# Dressing a Two-Helix Binder for FlgB

## The target and its site

Our target today is FlgB, a protein of the rod in the basal body of the bacterial flagellum. This one comes from an unclassified member of Candidatus Melainabacteria, and the sequence may be one domain of the whole protein.

Target sequence: MFNTEGFQTLKGLTDALMQRQELLSNNLANIETKNYVRQDIDFSRVLSGLQNKLVPQDEGNESILSTARYRDYSGQMTLESEMSKLYDNHLRYTLMVKSISHHFEHMKKALEVRAS

The binder is a minibinder of 68 residues, with two helices joined by a loop.

Starting binder: DEDEDVLEELERMRENLEKQGKLLRDFIGKIKNPPNGRHLSPEDMIELKQMLSDWDEAIRKFRAFLEQ

A model of the two together, with the target as the first chain:
């Protein structure tokens, strides 16, 4: 029963983190490629897109991710920078899993009180 | 049944992700070289690719878990 608005937001953020890992992995694979323009995800746009949609998020998250994806022409693609972003992305994903675990455990305890 | 299986699976995922995060953080700290002068050795690149592959698998499992 994971279809509350809070869960739809968490699912959308999870999709964004998955997309970001793929982009960061591609950036790393191309760290020495001439003229490669790194890509990333703007999480402010992800959050705005998720909050501006009032309908359930089935396949609509791809539209939000397409809008949040960007090419970074700043020319600042270093190994340390990409790896730090990858670590940040991993940490956010870990916190997301923690939040979902806590939410499910809270629901389980509420149901157990009723059953007993 | 569903409740305990779900919580156990989520806890395993969380623990695995935390271990992966520590490995990535340690990798960053140990491989930190002077800027613009060095890139990772071939062995380090293989290790990094393995860590990313493991993480991608973990994310894929979690996504599948949420869809079930």

The site on the target is almost entirely helical. A greasy strip runs through it, with M83, L86, Y87, Y93, V97, I100 and F104 among its members. Charges sit along the way: D15 and E22 are acidic, while K11, K98 and K108 are basic. Binder helix 1 follows the strip from K108 and F104 down to Y87 and M83, and binder helix 2 covers Y93, M18 and K11.

One caution: the structures are all modelled, and each verdict on binding comes from scoring those modelled interfaces, not from an experiment. Whether any of these designs really binds is unknown.

In each round, mutations are made to the current lead, and the result is compared with that lead. Try guessing as we go.

## First looks at both helices: V6, L17 and F62

Round one is V6I, near the start of helix 1. Its predicted effect on binding, judged against the current lead, is neutral, so the lead stays. V6 rests against the target's F104. The variant's pose is too uncertain to read new contacts, but isoleucine is just as greasy and only slightly larger, which probably explains the small change.

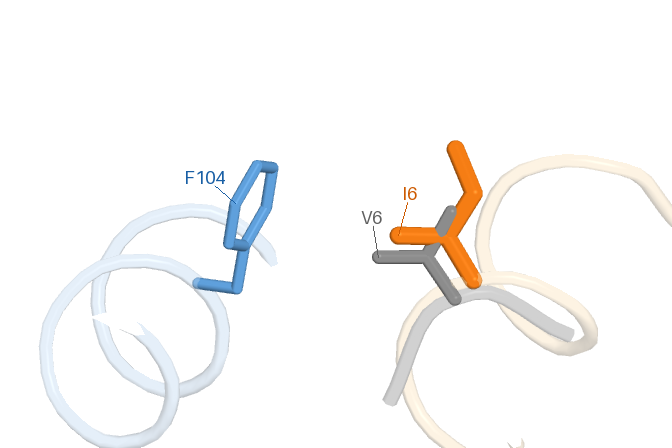
V6I in close-up, with the old side chain in gray, the new one in orange and the target's F104 in blue. The close-ups each come from a single predicted structure, whose polar contacts are dashed; the description keeps to bonds found in a majority of the models.

Round two is Q20L/R25Q/F62W. With the current lead as the baseline, the trio is predicted to keep affinity at the same level, and the lead stays. On helix 1, L20 only grazes the target's H90, which Q20 had packed against, while Q25 stays on Y87 and adds a hydrogen bond. On helix 2, W62 keeps T14 and I100, bonds to T14 and picks up M96, but gives up Y93 and V97. One large aromatic replaces another, so perhaps the greasy patch stays covered.

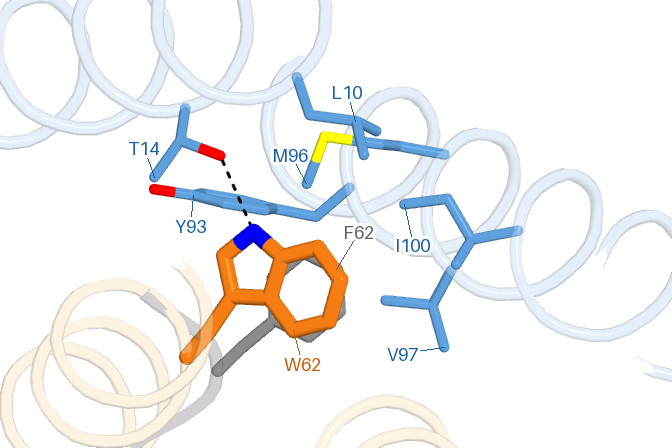
F62W in close-up, with the target's L10, T14, Y93, M96, V97 and I100.

Round three is L17Y/L24I/E67R. Upon these mutations, the complex is expected to form as readily as before, and the lead is unchanged. In helix 1, Y17 keeps its backbone hydrogen bond to the target's H90 and its packing on Y93 and V97, and adds a hydrogen bond to Y93. I24 holds Y87 and reaches H90. At the far end of helix 2, residue 67 trades a faint touch on K11 for one on D15. Our inference is that the greasy contacts largely survive.

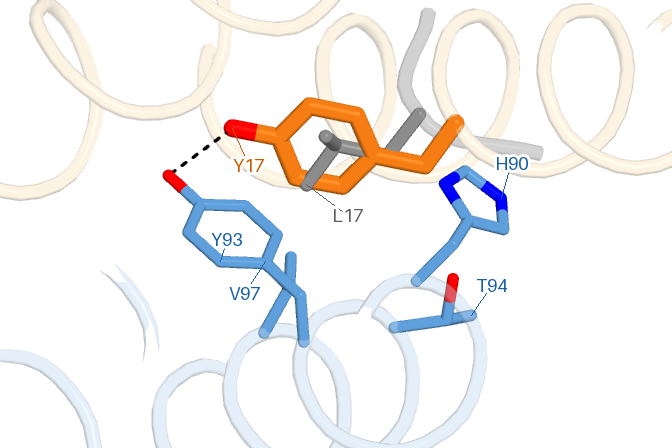
L17Y in close-up, with the target's H90, Y93, T94 and V97.

Round four is L17K/F27L/R63E. The predicted effect on binding, against the current lead, is a reduction, so the mutations are dropped. In the lead, L17 covers H90, Y93 and V97, F27 covers M83, and R63 forms a salt bridge with D15. No trustworthy contacts can be read for the replacements. One likely problem is charge, since E63 would bring an acid towards the acidic D15, but the three changes can't be separated.

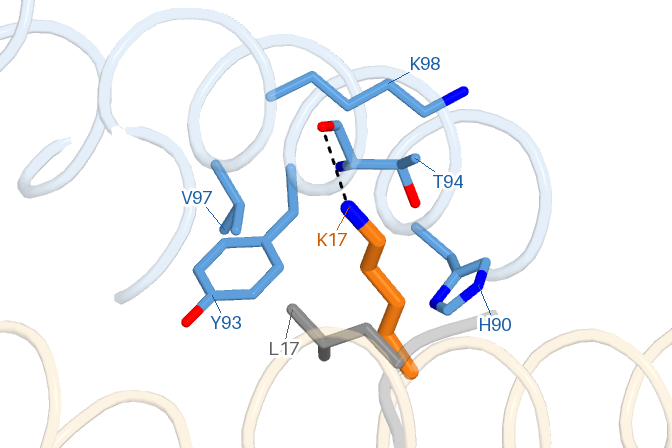
L17K in close-up, with the target's H90, Y93, T94, V97 and K98.

Round five is E2L/Q20S/F62E. With the current lead as the baseline, this set is predicted to lower affinity, and the lead stays. E2 has no lasting contact to lose, and Q20 has only H90. F62 has far more at stake: T14, Y93, V97 and I100. The variant's own contacts are unclear, but a charged glutamate is a poor match for that mostly greasy group, which may be the main cost.

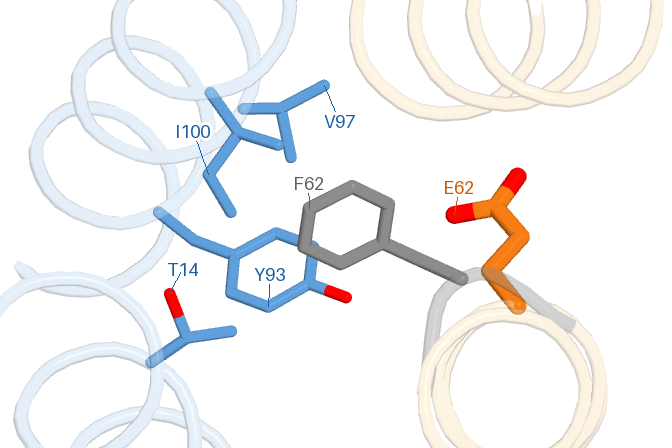
F62E in close-up, with the target's T14, Y93, V97 and I100.

Round six is N33H/P35K/F62L. Upon these mutations, the complex is expected to form less readily, and they are not carried forward. N33 and P35 sit in the loop, without steady contacts on the target. F62 again is the residue with a real footprint. Leucine is greasy but smaller and has no ring, so it may fill the space less well. That is only an inference, because the new pose is uncertain and the loop changed too.

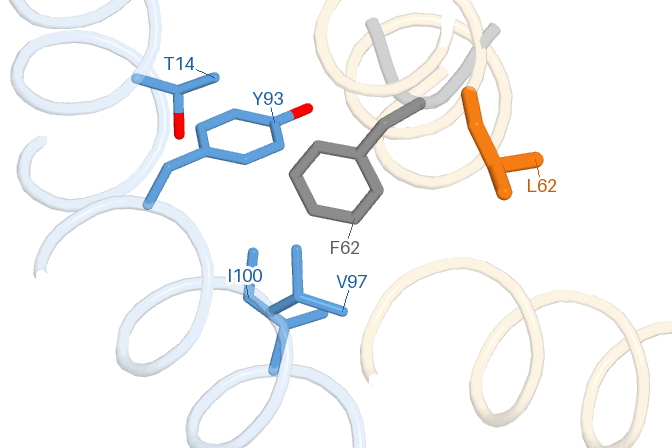
F62L, laid onto the earlier design's pose, with the target's T14, Y93, V97 and I100.

## Around H90, and across to D15

Round seven is G21S, alone, in the middle of helix 1. Its predicted effect on binding, judged against the current lead, is an improvement, and the serine design becomes the new lead. G21 merely brushes the target's Y87 and H90. S21 makes a hydrogen bond to H90, and this added polar contact is the simplest explanation. Elsewhere, L10 gains F104 and F62 gains M96, while L66 loses I100.

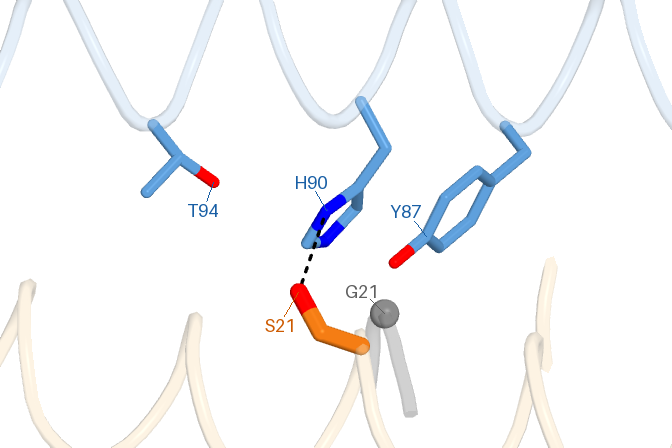
G21S in close-up, with the target's Y87, H90 and T94.

Round eight is L7V/M13I/S21G, which includes a return to glycine at 21. With the current lead as the baseline, it is predicted to lower affinity, so the lead stays. V7 keeps F104 but loses E105 and K108, as a smaller side chain might. I13 gains V97. G21 still reaches H90, now through its backbone. Away from the mutated positions, binder E4 loses its salt bridge with K108. We can't say which change matters most.

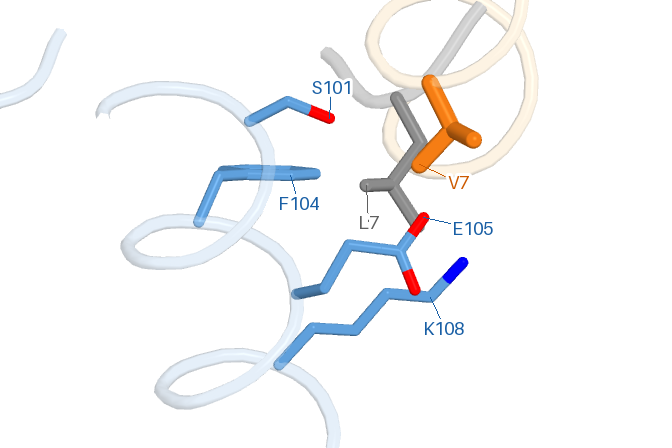
L7V in close-up, with the target's S101, F104, E105 and K108.

Round nine is D3E/I59L/R63L. Upon these mutations, the complex is expected to form less readily, and the lead stands. D3 scarcely meets the target, and I59 packs on M18 and Y93. R63 does more: it lies across K11, T14, D15 and M18 and pairs with D15. Leucine can't form that salt bridge, which is a plausible cost, though the variant's pose is unclear and the three changes come together.

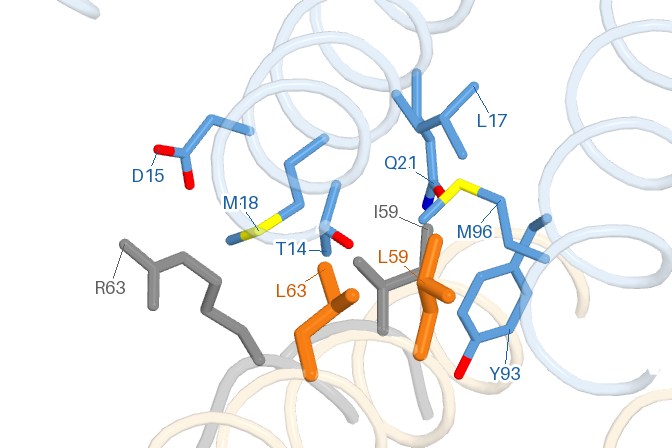
R63L and I59L, laid onto the earlier design's pose, with the target's T14, D15, L17, M18, Q21, Y93 and M96.

## The Y87 and M83 side, and the charged edge

Round ten is L24Y, alone on helix 1. Its predicted effect on binding, judged against the current lead, is a large improvement, and it becomes the new lead. L24 packs on the target's Y87. Y24 keeps that contact, and its side chain adds a hydrogen bond to the backbone of M83. Tyrosine offers both a ring and a polar group, which probably suits this spot. The one loss is W55's contact with N89.

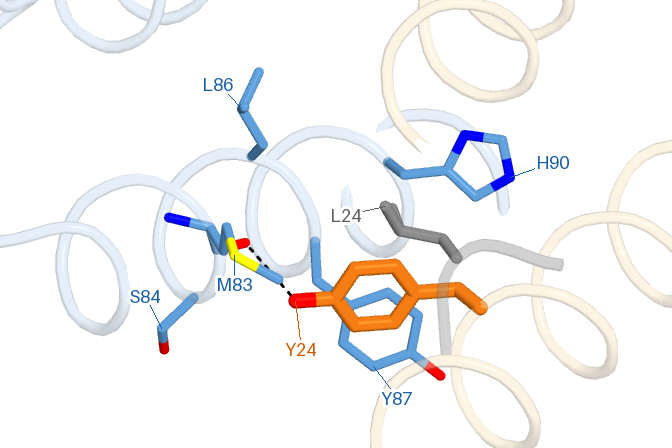
L24Y in close-up, with the target's M83, S84, L86, Y87 and H90.

Round eleven is R14I, also alone on helix 1. With the current lead as the baseline, it is predicted to lower affinity by a large margin, and the lead stays. This one is a puzzle. R14 packs on the target's K98, another basic residue, and that single contact doesn't account for so large a drop. The variant's pose is too uncertain to help.

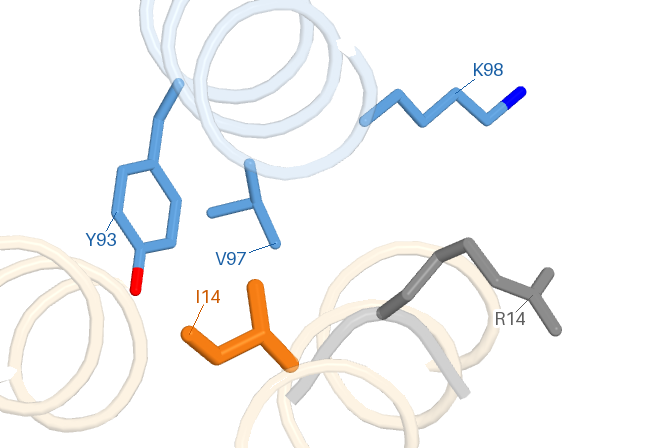
R14I, laid onto the earlier design's pose, with the target's Y93, V97 and K98.

Round twelve is E4D, near the start of helix 1. Upon this mutation, the complex is expected to form about as readily, and the lead is unchanged. E4 packs on the target's K108 and forms a salt bridge with it. D4 is shorter and loses the packing but keeps the salt bridge. Preserving the negative charge is probably what matters here.

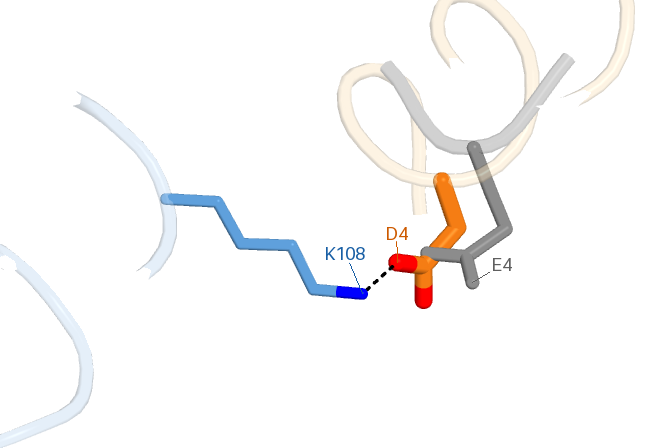
E4D in close-up, with the target's K108.

Round thirteen is Q20K/R63E/L66V. The predicted effect on binding, against the current lead, is a large reduction, so nothing is carried forward. K20 loses Q20's hydrogen bond and packing on H90. E63 pairs with the target's K11 but now sits near D15, acid beside acid, and keeps packing only on M18. V66 holds F7 and lets go of L10 and K11. The lost charge pairing at D15 may contribute, but no single change can be blamed.

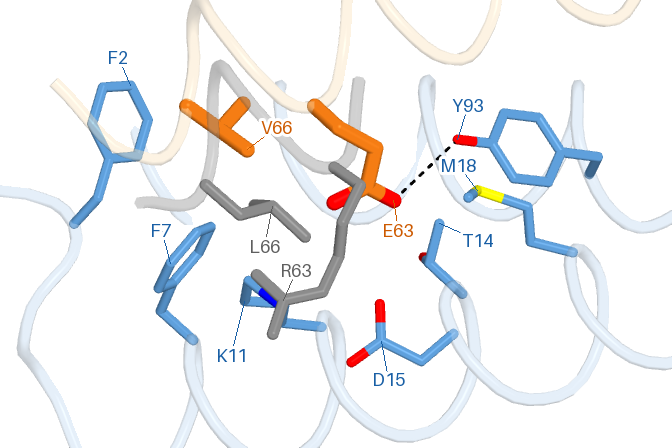
R63E and L66V in close-up, with the target's F2, F7, K11, T14, D15, M18 and Y93.

## From F104 and K108 back to H90

Round fourteen is L7I, alone. With the current lead as the baseline, it is predicted to keep affinity about where it was, and the lead stays. I7 remains on the target's F104 and K108 and gives up only E105. Isoleucine matches leucine in size and greasiness, which fits the small effect.

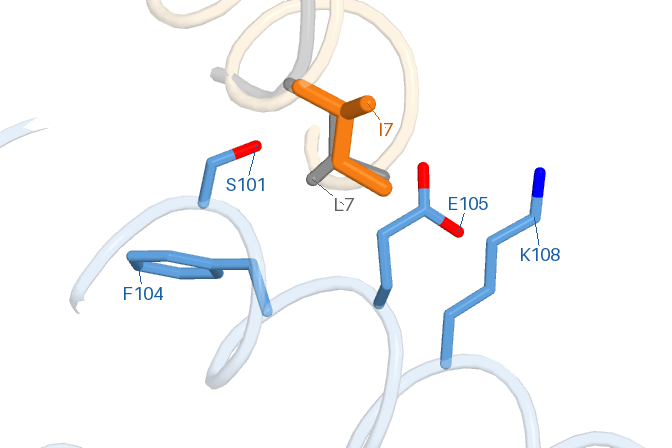
L7I in close-up, with the target's S101, F104, E105 and K108.

Round fifteen is D3L/F27L/L52I. Upon these mutations, the complex is expected to form far less readily, and the lead holds. D3 barely grazes L111. F27 packs on M83, while L52 packs on L86 and makes a backbone hydrogen bond to Q21. The new contacts can't be read with confidence. The smaller side chain at 27 may cover M83 less well, but the combination hides the cause.

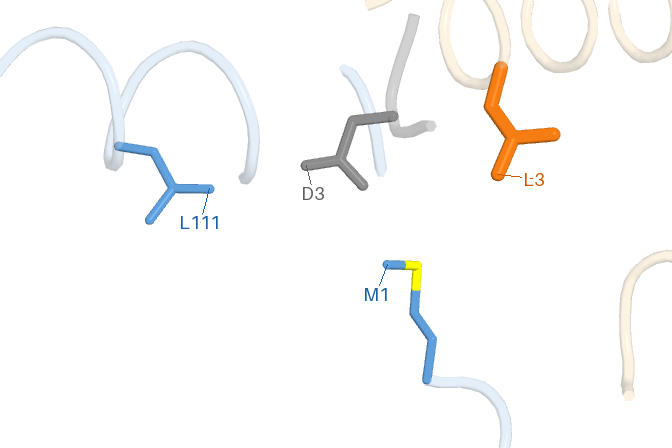
D3L, laid onto the earlier design's pose, with the target's M1 and L111.

Round sixteen is Q20Y, alone. Its predicted effect on binding, judged against the current lead, is neutral, so the lead stays. Q20 packs on H90 and hydrogen-bonds to it, whereas Y20 hardly meets it. Elsewhere, Y24 gains L86, while L10 loses I100 and R14 loses K98. The contact at 20 seems to be worth little by itself.

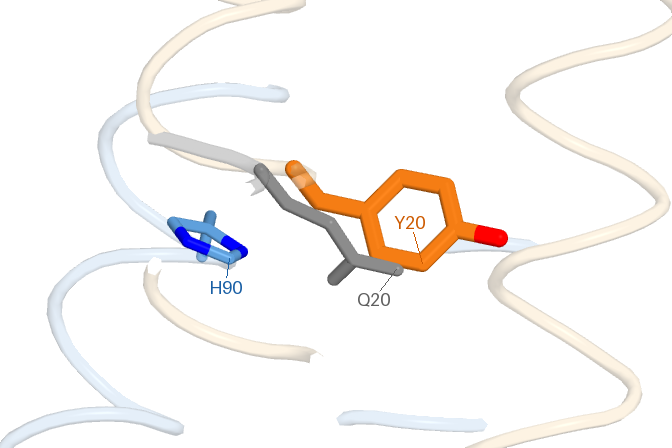
Q20Y in close-up, with the target's H90.

## Positions 3, 7, 17 and 56

Round seventeen is D3L/L17I/D56R. With the current lead as the baseline, it is predicted to raise affinity, and it becomes the new lead. L3 now packs on F104, M107 and K108. I17 keeps L17's contacts with Y93, T94 and V97. On helix 2, R56 packs on Q21 and forms a salt bridge with E22, where D56 offered an acid near an acid. R14 also shifts, from K98 to S101, with a hydrogen bond. The new greasy and charged contacts both fit the gain, but their shares are unknown.

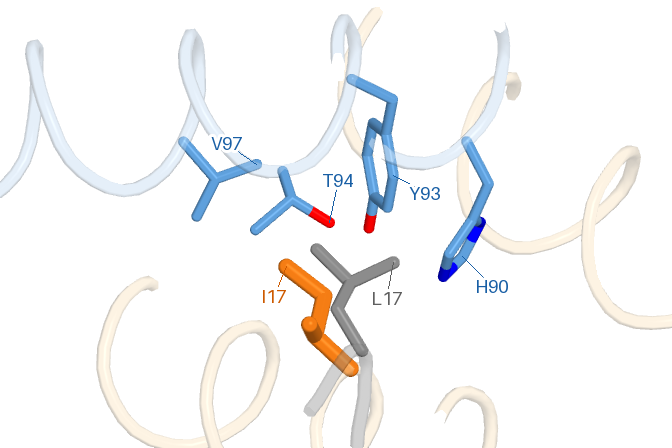
L17I in close-up, with the target's H90, Y93, T94 and V97.

Round eighteen is L7R/I17S/L48W. Upon these mutations, the complex is expected to form far less readily, and the lead is kept. R7 loses F104 and E105 and sits near K108, base beside base. S17 keeps Y93 and T94 but loses V97. W48 gains L28, M83 and L86, evidently not enough to compensate. Repulsion at K108 is a reasonable suspect, though not an isolated one.

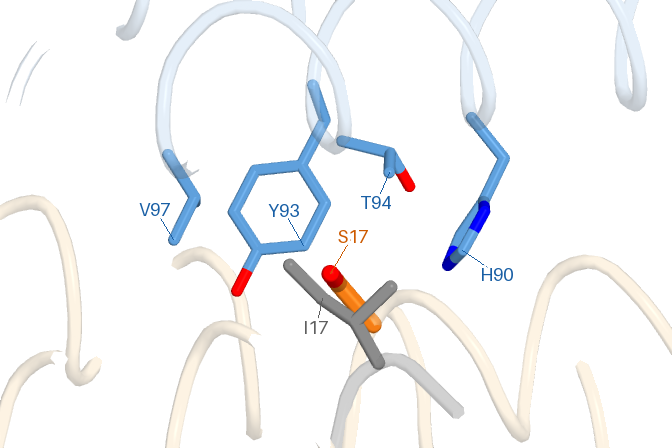
I17S in close-up, with the target's H90, Y93, T94 and V97.

## What this target wants from a binder

The best design overall is the lead from round seventeen. It carries D3L/L17I/G21S/L24Y/D56R relative to the start and is predicted to bind far better.

Final binder: DELEDVLEELERMRENIEKQSKLYRDFIGKIKNPPNGRHLSPEDMIELKQMLSDWREAIRKFRAFLEQ

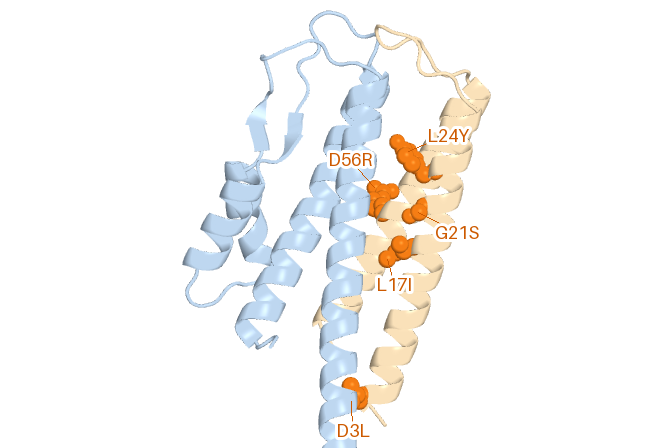
The whole final complex, with the target in pale blue, the binder in pale orange and the side chains that differ from the start as orange spheres.

The clearest lessons come from mutations tried alone. The predictions favor serine at 21, beside H90, and especially tyrosine at 24, which covers Y87 and reaches the backbone of M83. They favor keeping arginine at 14, even though its contacts don't fully say why.

Along F104, they favor greasy side chains at 6 and 7, with isoleucine tolerated at both. An acid at 4 suits K108, and aspartate serves about as well as glutamate.

Other lessons rest on combinations, so hold them more loosely. At 17, greasy or aromatic residues appear in the rounds that hold or gain, lysine and serine in rounds that lose. At 62, a large aromatic looks best, while glutamate and leucine both come with losses. Arginine at 63 suits D15, and every round replacing it does worse. Phenylalanine at 27 looks worth keeping over M83. Arginine at 56 fits E22. Leucine at 3 appears once in a losing set and once in a winning one, so its value depends on company or remains unproven.

Position 20 is more forgiving: tyrosine alone changes little.

What to avoid, as the predictions have it, is a charge set against its like, such as an acid near D15 or a base near K108, and a polar or undersized side chain where the greasy strip needs covering.